The target is an acylphosphatase from the Terrabacteria group.

Target sequence: MEAVHLLVSGTVQGVGYRAACRRAAESAGATGWVRNLDDGRVEAVVAGSREAVEAMVVWCHEGPRAAVVDRVEAAPLDAPPPGLADRFEVR

Starting minibinder sequence: MSEELRRLIAEAEEALAANNFRLMVRAHKRLRRYVGRTRRLGLISPEDYRLAQRYLRLMRRRMRRIVREAWESGETFEATVN

This is the structural model for those sequences.
């Protein structure tokens, strides 16, 4: 079980990013969560197999059609955070 | 094959040959948007669709490998896309 913390910058709020992220995570078999930050970035934690986490890091650089992603910062976590739900959450 | 698709494939090939993550993200996004648009409009042949899908898969696999290799070397992966 791998985990990554992600910060996504650009035109990424108000463009369906969080809903698309959940769908991508469900397709990849990953859990975790995604939320909007007050500074306009999107923050996520993604947990799953190495393959699922890698796929989600790549997906986050693309985002949904309406998004313009400028930067993704992906930092591996030593362990999945406690308290993650069974299903990927939009927070 | 359309001139636009030829240029997009050339971009994908350049990004793959250079093993460059930023170039691949750009090439992948542009090619995917082309496929989406031309499918909606009925303007892409089945052969061109299959070719474009092959390059989309190749770039996605390569991008995942680049992320994996950066993490195996102990790096936080950061990329500026635009």
């Amino acid at each position: 079980m791998e985990a990554v913390h992600l910060l996504v910058s650009g035109t990424v709020q108000g463009v369906g990013y969080r809903a698309a992220c959940r769908r991508a995570a469900e397709s990849a078999g990953a859990t975790g969560w995604v939320r909007n930050l007050d500074d306009g970035r999107v923050e996520a934690v993604v947990a799953g197999s190495r393959e699922a986490v890698e796929a989600m890091v790549v997906w986050c650089h693309e985002g949904p059609r309406a998004a313009v992603v400028d930067r993704v910062e992906a930092a591996p976590l030593d362990a999945p955070p406690p308290g993650l739900a069974d299903r990927f959450e939009v927070r | 094959m359309s001139e636009e698709l030829r240029r997009l494939i050339a971009e994908a090939e350049e990004a793959l040959a250079a093993n460059n993550f930023r170039l691949m993200v750009r090439a992948h996004k542009r090619l995917r948007r082309y496929v989406g648009r031309t499918r909606r409009l009925g303007l892409i042949s089945p052969e061109d669709y299959r070719l474009a899908q092959r390059y989309l898969r190749l770039m996605r696999r390569r991008m995942r490998r680049i992320v994996r290799e950066a993490w195996e070397s102990g790096e936080t992966f950061e990329a500026t896309v635009n």

Every structure and every judgment of binding here comes from computation, not from experiment.

The first design makes the change V81→I in a binder loop, where valine rests against target H61 and D70 and shares a backbone hydrogen bond with D70. The change is predicted to stabilize binding and is kept. Isoleucine retains the H61 contact and the hydrogen bond but no longer packs against D70. Its extra carbon may fill the space beside the histidine better.

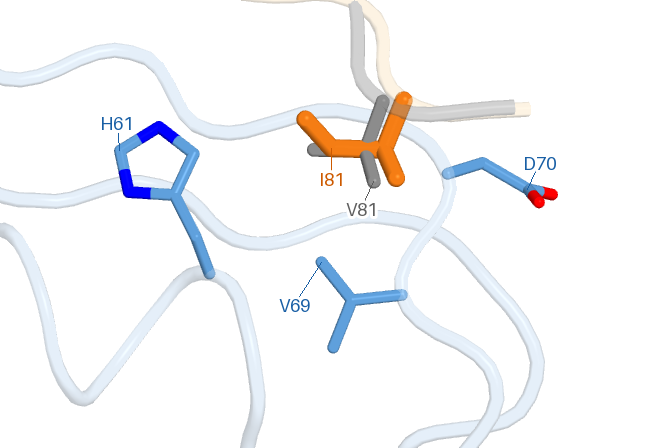
V81→I, with the old side chain in gray, the new one in orange and target H61, V69 and D70 in blue. These views use one predicted model apiece and draw its polar contacts as dashes; the description keeps to bonds found in a majority of the models.

H28→N/I81→K replaces a helix 2 histidine that hydrogen-bonds to target E62, along with the isoleucine beside target H61. The predicted outcome is a loss relative to the parent, the best design so far, and the pair is dropped. N28 only grazes target E62, while K81 keeps its backbone bond but packs against target D70 instead of H61. Either lost interaction could be responsible.

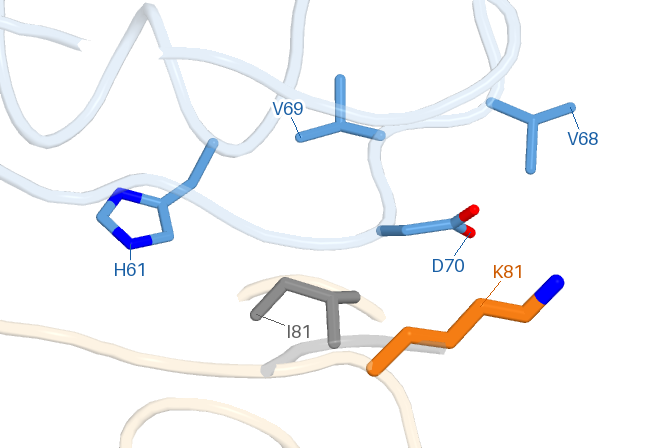
I81→K with target H61, V68, V69 and D70.

R32→D/R33→D reverses two charges on helix 2, where R32 forms a salt bridge with target E62 and R33 hydrogen-bonds to the backbone of target R65. Compared with the parent, this produces tighter predicted binding, and both changes are carried forward. D33 forms a salt bridge with target R65, and binder K29 gains contacts with target P64 and R65. Less positive charge around that arginine may outweigh the cost of placing D32 near the acidic target E62.

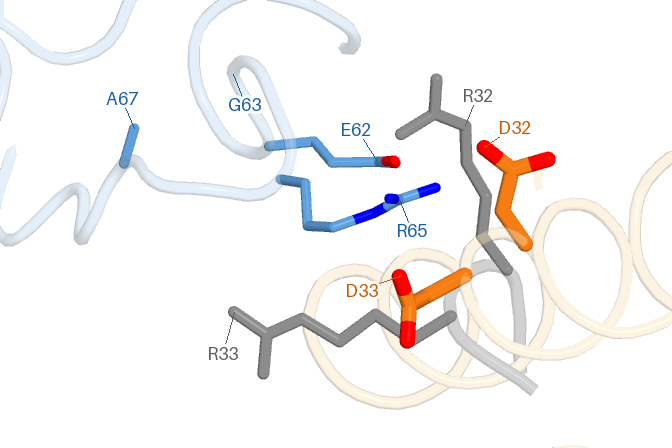
R32→D/R33→D with target E62, G63, R65 and A67.

R68→H/E78→I alters two residues with mixed electrostatics. R68, on helix 3, pairs with target E54 but lies near target R50, and E78, on the binder's strand, pairs with target R71 but lies near target E73. The design is predicted to be a better binder and becomes the parent. H68 hydrogen-bonds to target E54, and I78 makes only slight contact. Relief from like-charge repulsion may compensate for the lost salt bridges, though neither change is isolated.

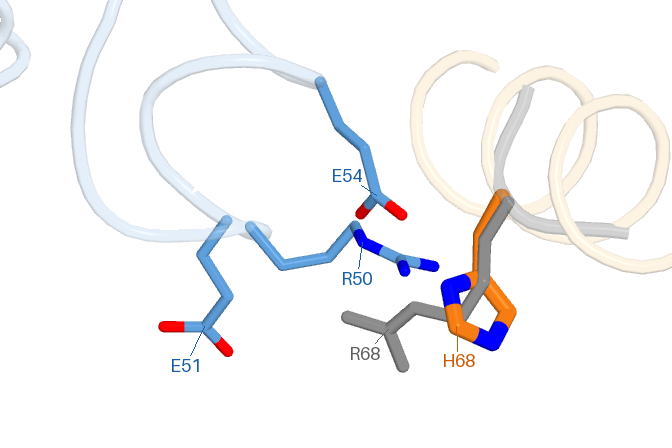
R68→H with target R50, E51 and E54.

K29→P/E72→D replaces a lysine that hydrogen-bonds to the target backbone at E62, P64 and A67, and a glutamate paired with target R50. Together the changes impair modelled binding and are discarded. D72 preserves the salt bridge, but P29 has no lasting contact, and binder H28 loses its bond to target E62. Proline is the likelier cause, since it cannot donate hydrogen bonds and may distort helix 2.

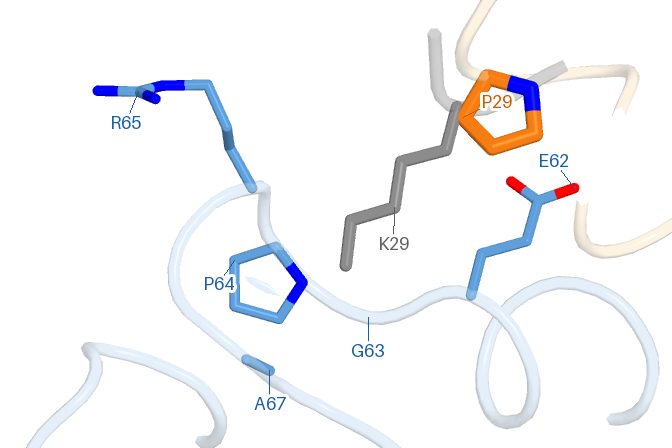
K29→P with target E62, G63, P64, R65 and A67.

V67→R/T76→W enlarges a helix 3 valine lying against target E54 and V57, and a loop threonine that skims target A74. This greatly reduces predicted binding, so the parent stays. The complex has no reliable modelled arrangement, leaving no contacts to explain the loss. Arginine may fit poorly into the valine's space, but the tryptophan could also contribute.

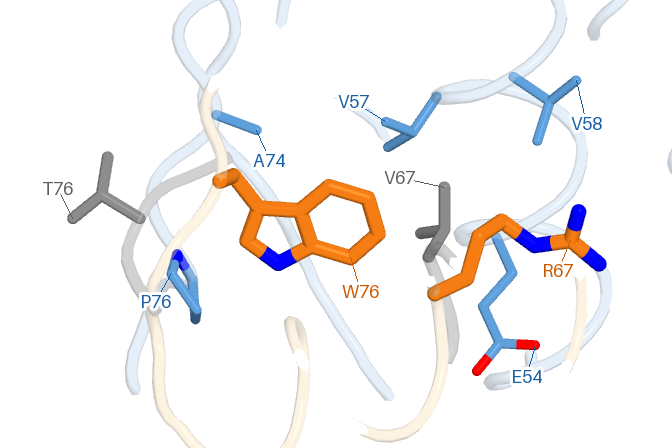
V67→R/T76→W with target E54, V57, V58, A74 and P76.

A79→K lengthens a strand residue in light contact with target H61, D70, R71 and V72. The predicted effect is neutral, and alanine stays. The lysine lies against target R71, where like charges may offset any gain in packing.

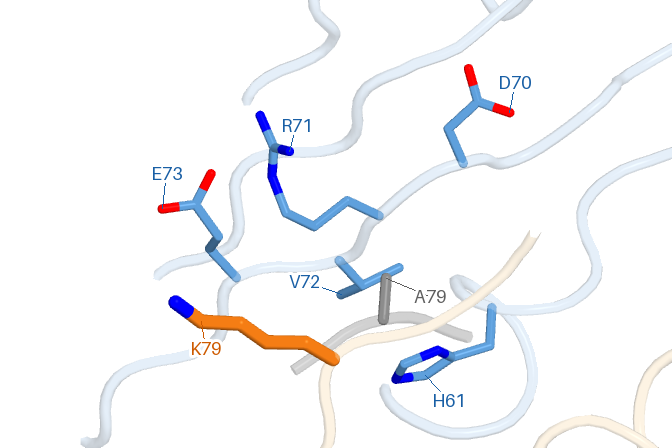
A79→K with target H61, D70, R71, V72 and E73.

E72→N/N82→D changes the salt-bridge partner of target R50 and the binder's terminal residue, which brushes target V68, V69 and D70. Predicted engagement is essentially unchanged, and neither change is kept. N72 hydrogen-bonds to target R50 and D82 remains marginal, suggesting that the salt bridge is dispensable.

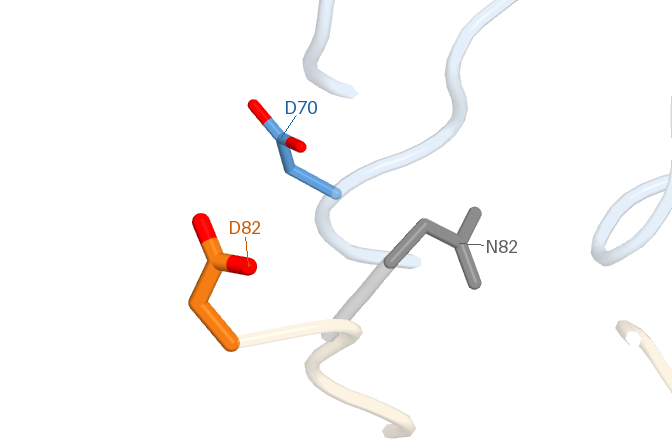
N82→D near target D70, with the old binder laid onto the new pose.

R64→Q/N82→L replaces a helix 3 arginine resting on target E54 and A55, together with the same loosely held terminus. Computed binding is comparable to that of the parent, which is retained. Q64 keeps both contacts and adds a hydrogen bond to the backbone of target E51, while L82 finds no stable partner. Packing may matter more than charge at position 64.

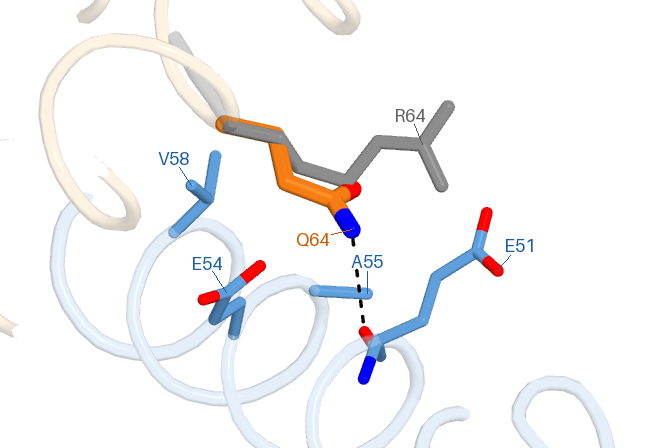
R64→Q with target E51, E54, A55 and V58.

H68→R/W71→F restores arginine where histidine bonds to target E54, and shrinks a helix 3 tryptophan that touches target E2, R50, V53, E54 and P76. The result is predicted to be a better binder and becomes the parent. F71 sits against target V4, V57, A74 and P76, and R68 forms salt bridges with target E51 and E54, although binder D33 and E72 lose theirs. The smaller ring may suit this nonpolar patch and let arginine reach both acids, but the two contributions cannot be separated.

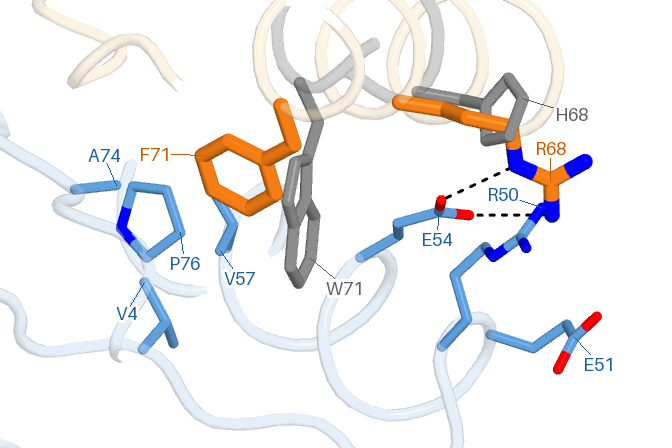
H68→R/W71→F with target V4, R50, E51, E54, V57, A74 and P76.

G36→F adds a ring at a helix 2 position with no persistent target contact. It has no appreciable effect on predicted binding and is not kept. F36 packs against target R65 and binder D32 gains a salt bridge to it, but binder K29 stops packing there, so the contacts may simply trade off.

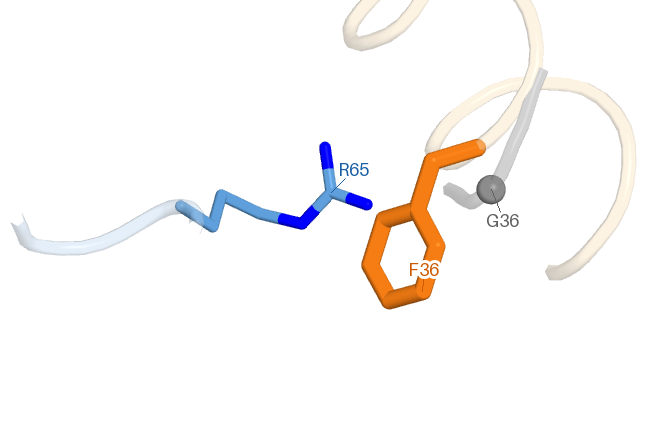
G36→F with target R65.

G36→F/I78→T combines the change at that noncontacting glycine with one at the strand isoleucine beside target E73. This leaves predicted binding about as it was, and the parent stands. F36 again takes the place of binder K29 against target R65, and T78 touches target R71 and E73. Position 78 appears to tolerate a small polar side chain.

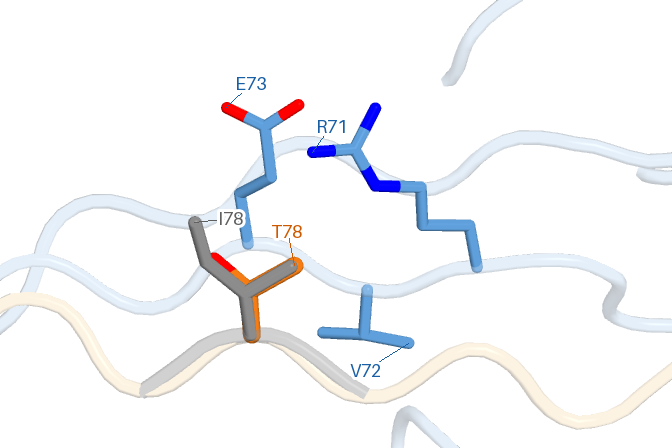
I78→T with target R71, V72 and E73.

G36→F/L58→A alters the same glycine and a helix 3 leucine, neither in regular contact with the target. The pair is neutral for predicted binding and is set aside. The exchange of packing at target R65 recurs, while A58 stays out of the interface, which probably explains its tolerance.

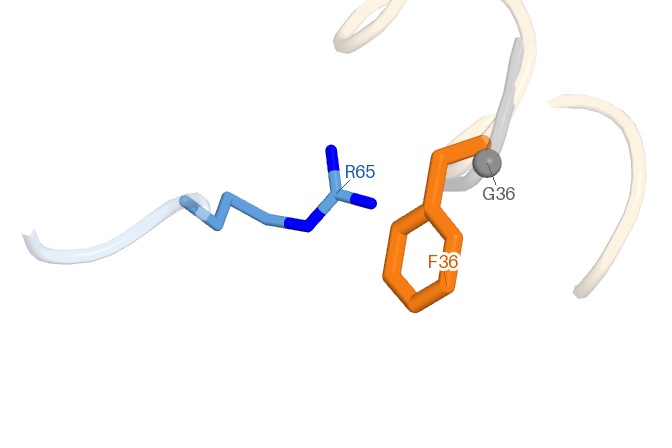
G36→F beside target R65.

F21→H replaces a helix 2 phenylalanine that lies against target H61. The predicted outcome is a large loss, and phenylalanine is retained. H21 still touches target H61 and even hydrogen-bonds to it, but binder K29 loses its bonds to the backbone of target E62 and P64 and its packing on R65. A nonpolar ring here may seat the helix in a way that a polar ring cannot.

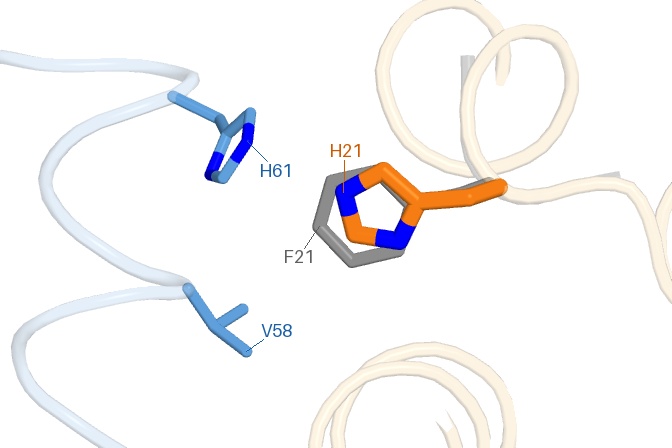
F21→H with target V58 and H61.

D33→I/L43→E changes an aspartate resting on target R65 and a loop leucine outside the interface. Modelled binding is about equal to the parent's, and neither change is adopted. I33 also packs against target R65, and E43 gains no partner. Because D33 already lacks its salt bridge in this parent, removing the charge may cost little.

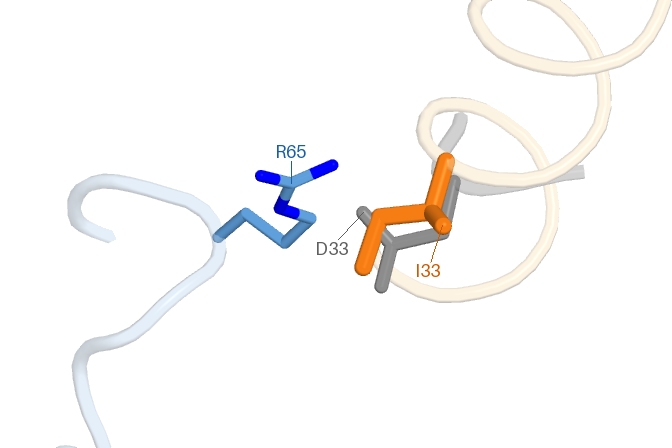
D33→I with target R65.

E11→D/G36→F alters a helix 1 glutamate and the helix 2 glycine, both without sustained target contact. The binder is predicted to be essentially unchanged, so the parent remains. D11 stays clear of the target, while F36 and binder D32 engage target R65, apparently at the expense of binder K29.

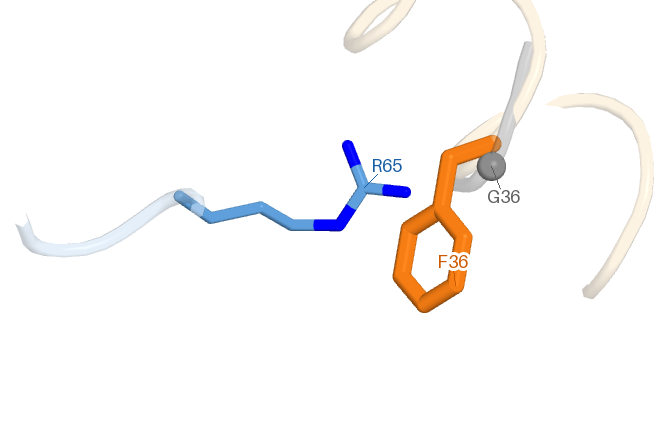
G36→F next to target R65.

G36→F/E75→G joins the same glycine change to the removal of a loop glutamate that grazes target A74 and P76. Predicted binding stays much as it was, and the pair is not kept. G75 just brushes target P76, and F36 and binder D32 again meet target R65. Binder K29 keeps its packing this time, so a trade-off cannot fully explain why the ring adds so little.

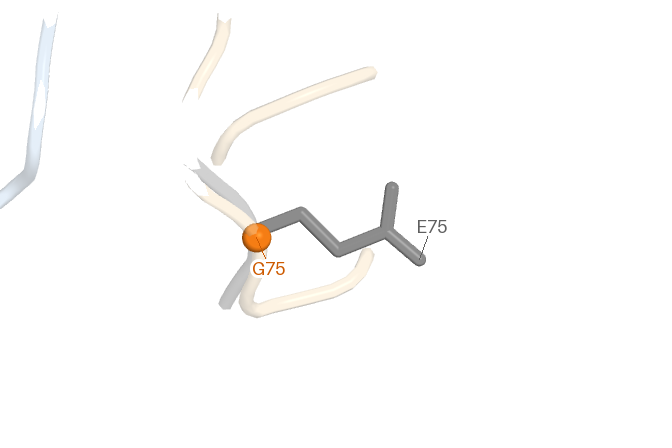
E75→G, with no target residue close enough to be drawn.

The best design overall is the one produced by H68→R/W71→F. It differs from the start by R32→D/R33→D/W71→F/E78→I/V81→I, with position 68 back at arginine. It is predicted to bind far better than the start, through a confidently modelled interface.

Final sequence: MSEELRRLIAEAEEALAANNFRLMVRAHKRLDDYVGRTRRLGLISPEDYRLAQRYLRLMRRRMRRIVREAFESGETFIATIN

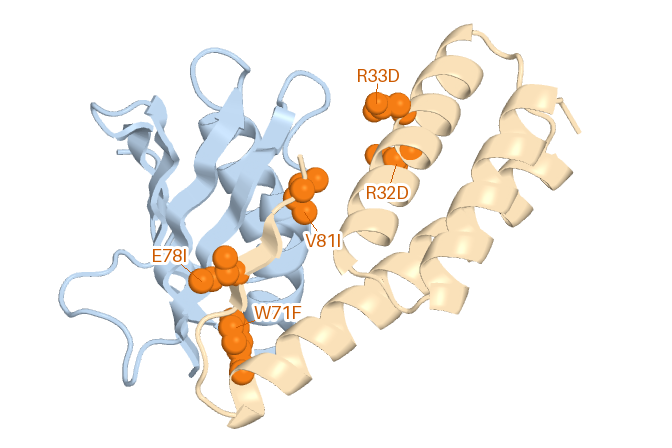
The final complex, with the target in pale blue, the binder in pale orange and side chains that differ from the start as orange spheres.

The predictions favor a binder that surrounds target H61 with nonpolar side chains, here F21, V25, F77 and I81, with single changes supporting phenylalanine at 21 and isoleucine at 81. Along helix 2 they favor hydrogen-bond donors, H28 for target E62 and K29 for the adjoining backbone, and aspartates over the arginine pair at 32 and 33, although 33 need not stay acidic. On helix 3, paired changes point to a compact V67, F71 on the nonpolar patch around target V4 and V57, and R68 reaching target E51 and E54. Binder F77, A79 and I81 pair through their backbones with the target strand at A74, V72 and D70, and an uncharged residue suits position 78.

Binder positions 36, 64, 72 and 82 accept the changes in otherwise neutral designs with little predicted effect. The predictions argue most directly against histidine at 21. They also disfavor the combinations of proline at 29 with aspartate at 72, asparagine at 28 with lysine at 81, and especially arginine at 67 with tryptophan at 76.